Side-chain choices for a minibinder against an SMI1/KNR4 family protein

The starting design is a helical minibinder of 72 residues, set against an SMI1/KNR4 family protein from Nonomuraea. Every structure and change in binding described here is computed, not measured.

Target sequence: MAYDPAALDRLTSLVPPPASPIFGIRSWDEVFRALDLRLPPDYIAFIERYGECEFARWIGVFDFRTLTDEQLAHIPEWMDYYRDLREDSPEDFRLAMWPEPGGFFQWGSTIDGDAMGWMTVGKPEEWPIMIVARHHDEDLPVQETMTEWLVGWASGARFGSWAFSATSEEHPLICEPRD

Starting design: VSDEEIRRFVEAIREQLEKGGPLSPFYSNYRRDVRELFRLYEAGDFDAIRRLVRTDSMSELFRLIMKKLARR

The two are predicted to dock like this:
């Protein structure tokens, strides 16, 4: 299946990449080998343009190439908080967490504690977006790529259960390197 | 909440940041509150930290981390 760059092209028009992006130095092959997981091609194309970054001083997007093998190996432990929540309140939270089959794999967060990621069901290019809002139970997966989701947010076309204005004086529609 | 519990809580978050770097869920998912926590901790303002850990956002994180530490 060929990667369609239309969403990334639109995103760069709405919110340009940082003037001096911060890129991870590892190759994608090193990252994918350490994870035993391939990541979506639109994410790869995005990160190669934007780097480790933060939109509107609110939405951070992770460049996994910034992580060591030891740090990548600890990604499953990142989800222990959500596994404990599921164990404690299964009626309210049932989300599978990677490396469980089809589990949630986080690609970003807001400064307010919301998590954004993929449900790892099927091929990486087909993974839907999942939002785990800090004060909400699970949302439903969205059948979009990460770049499509970011366009929807940046253009103001989508406000979900945890809607946040794409622009304000406090959260201007810019993208900056995330240190 | 005792000063000792606060120290253990802050130290546990620092450990998680070291293991996962800037992508650790404790830092990434609670970034604003964690920055404030570290600022207060460096200032030695433990009374303000006690107020912070009672907020809706931080009380949940505090209970979960302290539960994990009790299992060790």

The binder's L23, in the loop after helix 1, nestles among the target's F62, F64, L67 and W78. From helix 2, P25 rests on the target's W78, while N29 hydrogen bonds to its Y82 and Q106. Helix 4 lays L64 against the target's Y81 and pairs basic side chains with its D84 and D88. Each trial makes a substitution in the current lead, the best binder design up to that point, and is compared with it.

Problem: The binder's P25, in helix 2, lies against the target's W78. What does P25V do?

Solution: Computed binding goes down, and the starting design remains the current lead. The variant cannot be placed reliably on the target, so its contacts are unknown. Proline restricts the backbone and often suits the start of a helix, a role valine may be unable to fill.

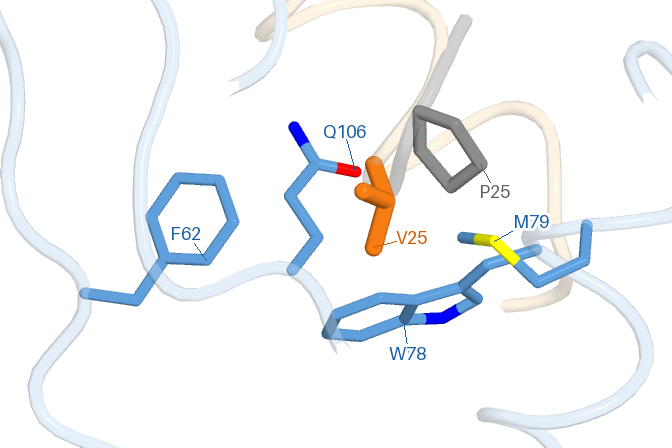
P25V with target residues F62, W78, M79 and Q106; close-ups show the old side chain in gray, the new one in orange and target residues in blue. Dashes in these pictures mark polar contacts in a single prediction; a bond that most other predictions lack is treated as absent in the text.

Problem: K67, in the binder's helix 4, forms a salt bridge with the target's D88. How does K67Y fare?

Solution: It is predicted to be deleterious, so lysine stays. There is no dependable model of this complex, but a neutral tyrosine cannot form the salt bridge, which may account for the loss.

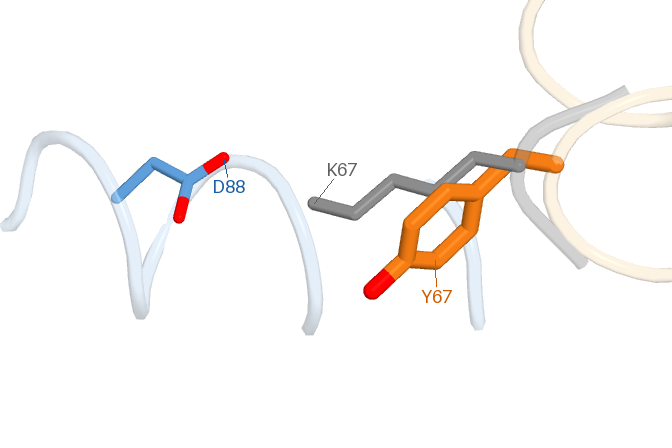
K67Y beside the target's D88.

Problem: G20, in the binder's helix 1, only grazes the target's L67, Q71 and W78. What happens with G20Y?

Solution: The modelled interaction gets much stronger, and this variant becomes the current lead. Y20 lies against the target's H74, E77 and W78 and hydrogen bonds to E77. Nearby, the binder's E18 gains a backbone hydrogen bond to Q71, K19 a salt bridge to E77 and P25 contact with Y81, although N29 loses its hold on G113. The ring probably covers a stretch of target helix that glycine leaves bare.

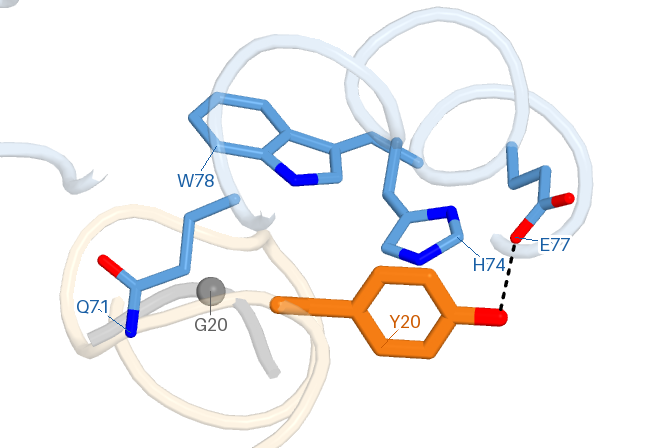
G20Y with the target's Q71, H74, E77 and W78.

Problem: The binder's neighboring loop residue, G21, makes only faint contact with the target's L67 and Q71. What is the effect of G21S?

Solution: Computed binding drops sharply, and glycine is kept. Serine reaches the target's W78, but the binder loses the E18 bond to Q71, L23 packing with F64 and an E60 salt bridge to R134. The loop may need a backbone shape that glycine adopts more easily.

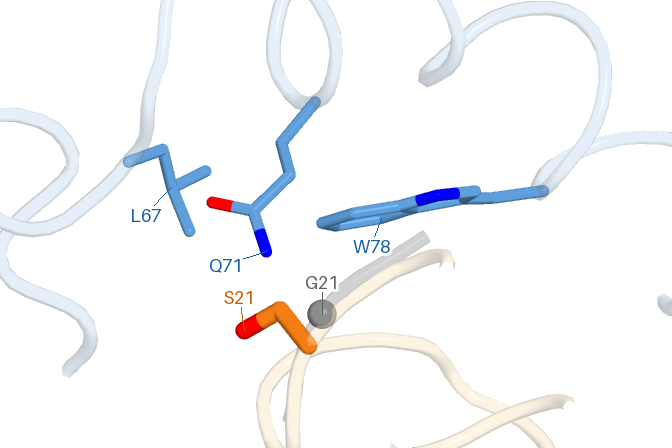
G21S with the target's L67, Q71 and W78.

Problem: In the current lead, P25 sits among the target's W78, Y81 and Y82. How does P25Y compare?

Solution: It is predicted to be strongly deleterious and is dropped. No trustworthy bound arrangement emerges. With valine also losing here, the likely reading is that this site favors proline's compact shape and constrained backbone.

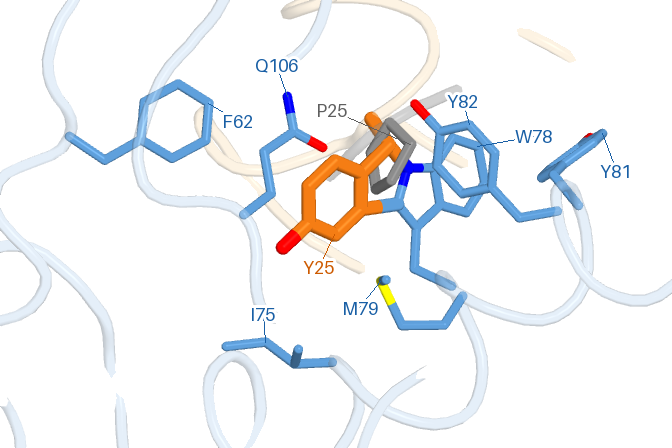
P25Y amid target residues including F62, W78, Y81 and Y82.

Problem: F26, in the binder's helix 2, leans on the target's Y81. What comes of adding a hydroxyl through F26Y?

Solution: Computed binding goes up, making G20Y/F26Y the current lead. Y26 still lies against Y81 and now hydrogen bonds to that residue's backbone. This added bond plausibly outweighs the contact lost between the binder's E60 and the target's L85.

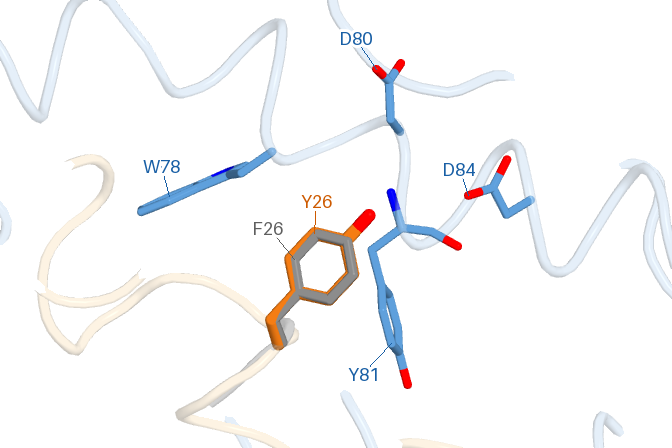
F26Y with the target's W78, D80, Y81 and D84.

Problem: At this stage K68, in the binder's helix 4, just brushes the target's E77. What does K68R do?

Solution: The substitution is predicted to be neutral and is not carried forward. Arginine makes only glancing contact with the target's E77, D80 and D84. It keeps the charge without adding a firm pairing, which may be why little changes.

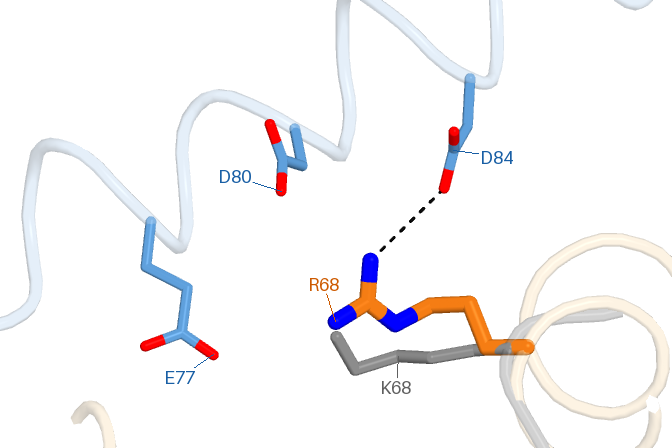
K68R near the target's E77, D80 and D84.

Problem: The binder's Y30, in helix 2, both presses against and hydrogen bonds to the target's Y81. What follows from Y30H?

Solution: The modelled interaction gets stronger, and G20Y/F26Y/Y30H becomes the current lead. Histidine makes the same kinds of contact with Y81. Elsewhere, the binder's Y26, E60 and K67 gain packing against the target's W78, L85 and D84, respectively. The smaller ring may let its neighbors settle closer.

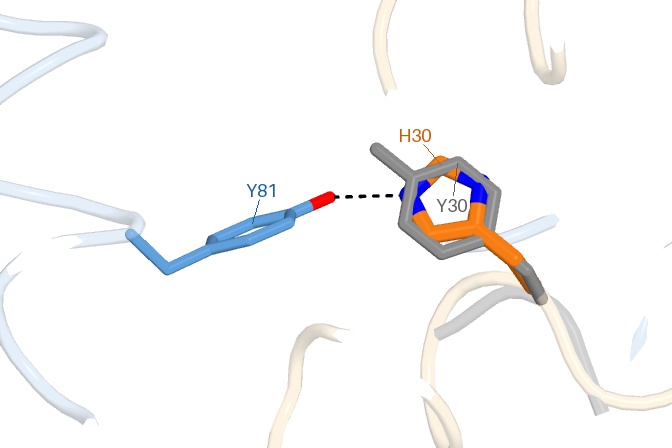
Y30H beside the target's Y81.

Problem: L64, in the binder's helix 4, meets the target's Y81 and L85. How does L64M fare?

Solution: Computed binding goes down, so leucine stays. Methionine touches the same residues, and the binder's Y20 gains a backbone hydrogen bond to W78. However, its Y26 parts from W78, K67 stops packing against D84 and K68 loses a salt bridge to E77. The longer, more flexible chain perhaps seats the helices less well.

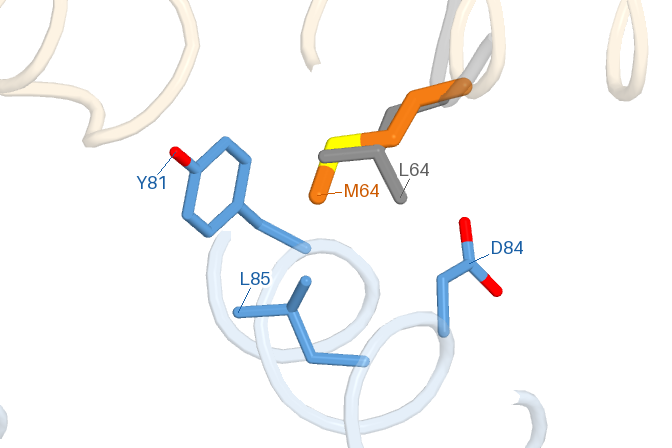
L64M with the target's Y81, D84 and L85.

Problem: The binder's loop residue L23 occupies the hydrophobic patch formed by the target's F62, F64, L67 and W78. What happens with L23W?

Solution: The modelled interaction gets weaker, and leucine is retained. Tryptophan hydrogen bonds to the target's E52 and T66 and contacts E52, F62, L67, W78 and R178, but misses F64. The binder's R31 switches partners, E18 loses its bond to Q71 and Y26 leaves W78. Despite its new contacts, the bulky ring seems to disturb the surrounding fit.

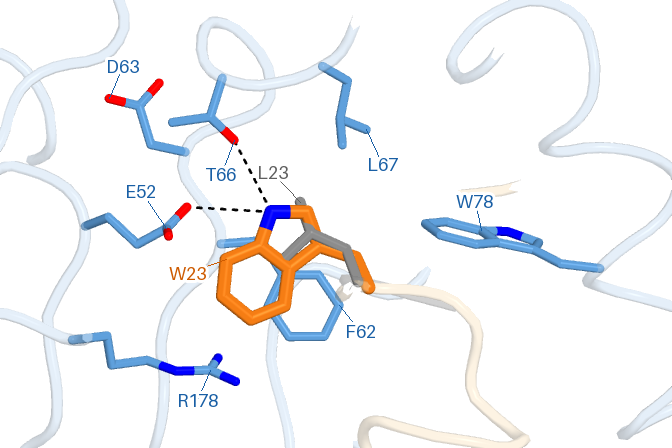
L23W amid target residues including E52, F62, T66, L67 and W78.

Problem: Y20, in the binder's helix 1, covers the target's H74, E77 and W78 and hydrogen bonds to E77. What is the effect of Y20M?

Solution: It is predicted to be deleterious, and the current lead stands. Methionine still lies against E77 and W78 but gives up H74 and the hydrogen bond. The binder also loses Y26 contact with W78 and an R63 salt bridge to D88. Hydrophobic bulk apparently supplies only part of what tyrosine offers.

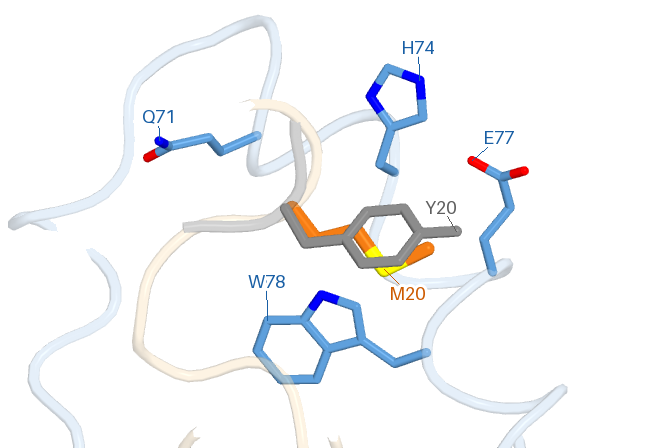
Y20M with the target's Q71, H74, E77 and W78.

Problem: D56, in the binder's helix 4, forms a salt bridge with the target's R134. What does lengthening it through D56E do?

Solution: Computed binding is about the same, so aspartate stays. Glutamate loses the bridge and merely skims the target's H135, suggesting that this particular pairing contributes little.

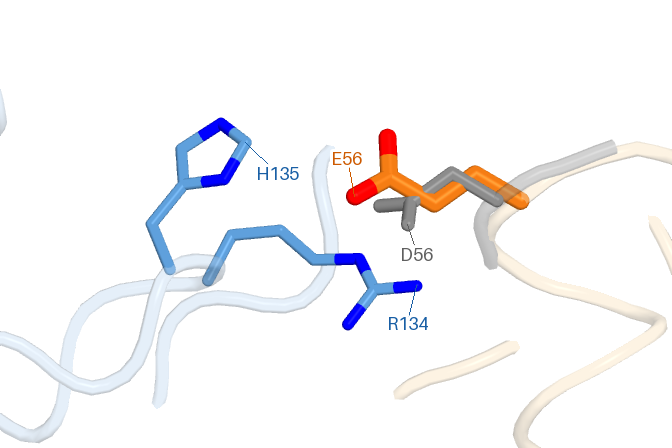
D56E near the target's R134 and H135.

Problem: R72, at the binder's C terminus, has no lasting contact with the target. How does the charge reversal R72E compare?

Solution: The modelled interaction is essentially unchanged, and the substitution is set aside. E72 comes near the target's similarly charged E77. Meanwhile, the binder's R32 gains contact with I111 and R35 a salt bridge to D179, while R31 loses its bond to the D179 backbone. A mobile chain end can probably accommodate the repulsion.

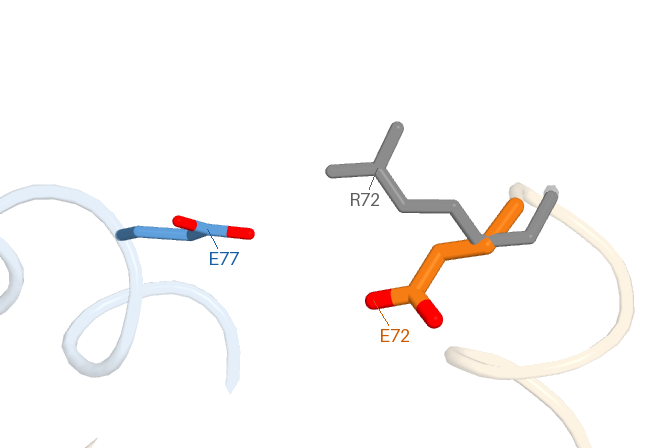
R72E near the target's E77.

Problem: The binder's Y26, in helix 2, rests on the target's W78 and Y81 and hydrogen bonds to the Y81 backbone. What follows from Y26L?

Solution: Computed binding falls steeply, and tyrosine is kept. Leucine touches Y81 but loses W78 and the hydrogen bond. Although the binder's Y20 gains a backbone bond to W78, K67 no longer packs against D84, and K68 loses its bridges to E77 and D80. Leucine likely lacks the reach and flat face this site favors.

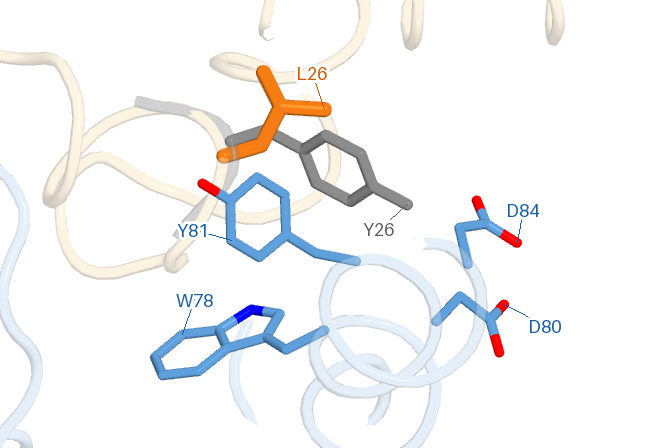
Y26L with the target's W78, D80, Y81 and D84.

Problem: N29, in the binder's helix 2, touches the target's Y81 and hydrogen bonds to Y82 and Q106. What happens with N29F?

Solution: It is predicted to be highly deleterious, so asparagine stays. The variant's position on the target is too uncertain to interpret. Phenylalanine cannot make the amide's hydrogen bonds and may also be too large for the space.

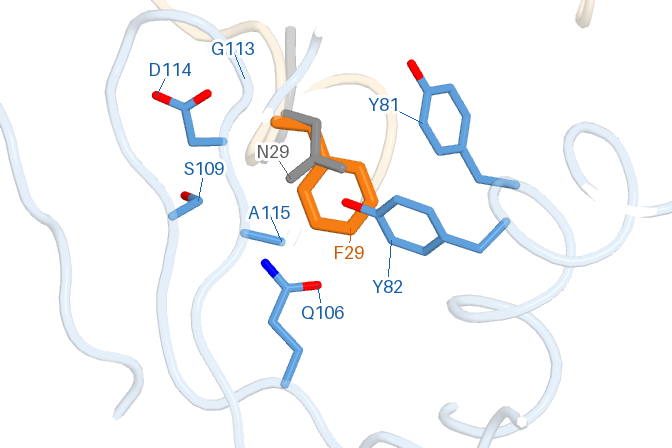
N29F amid target residues including Y81, Y82, Q106 and G113.

Problem: The binder's Y26 spans the target's W78 and Y81 and bonds to the latter's backbone. What does Y26R do?

Solution: The modelled interaction gets much weaker, and the current lead holds. Arginine keeps only the packing against Y81. Salt bridges rearrange: the binder's R31, R35 and K68 gain E54, D179 and D84, respectively, while K68 loses E77, and K67 loses E87 along with its packing against D84. As with leucine, the missing ring and hydroxyl are the probable cause.

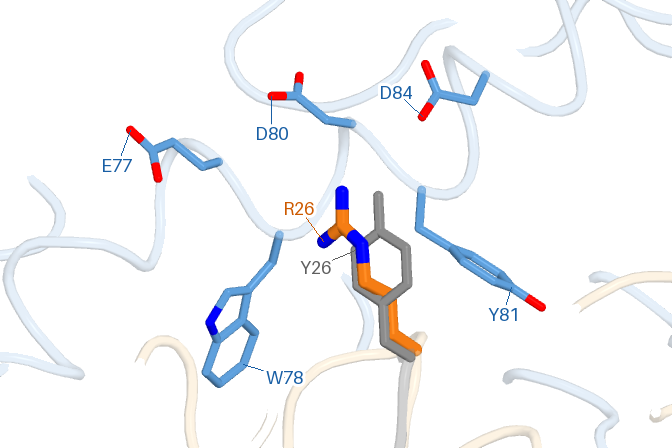
Y26R with the target's E77, W78, D80, Y81 and D84.

The best design overall is G20Y/F26Y/Y30H, with a confidently modelled interface and computed binding far above that of the starting design.

Final design: VSDEEIRRFVEAIREQLEKYGPLSPYYSNHRRDVRELFRLYEAGDFDAIRRLVRTDSMSELFRLIMKKLARR

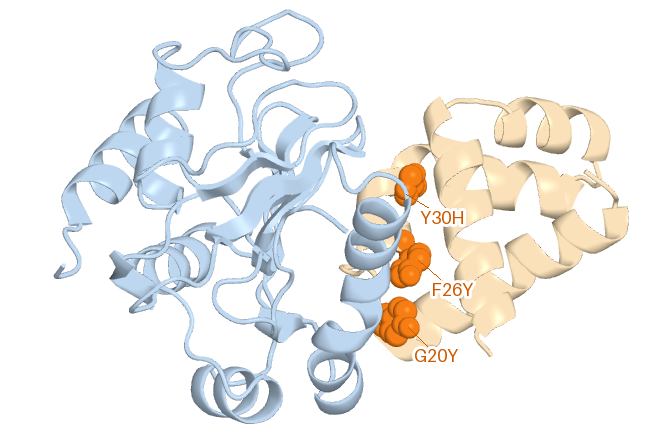
The whole final complex, with the target in pale blue, the binder in pale orange and the G20Y/F26Y/Y30H side chains as orange spheres.

The predictions favor a binder that closely covers the target helix bearing W78 and Y81. At binder positions 20 and 26 they prefer tyrosine, which combines ring packing with a hydrogen bond, and at position 30 they prefer histidine to tyrosine. Around these, they favor glycine at 21, proline at 25, asparagine at 29 facing the target's Y82 and Q106, and leucine at 23 and 64 for the hydrophobic surfaces. Basic residues on helix 4, including K67, complement the target's acidic side chains, while the substitutions tried at 56, 68 and 72 make little difference.

The predictions argue against giving position 21 a side chain, putting large rings at 23, 25 or 29, removing the ring at 20 or 26, or trading the charge at 67 for tyrosine. Additional contacts alone are a poor guide: the favored side chains are those that fit their own site while leaving the packing around the target's W78 and Y81 intact.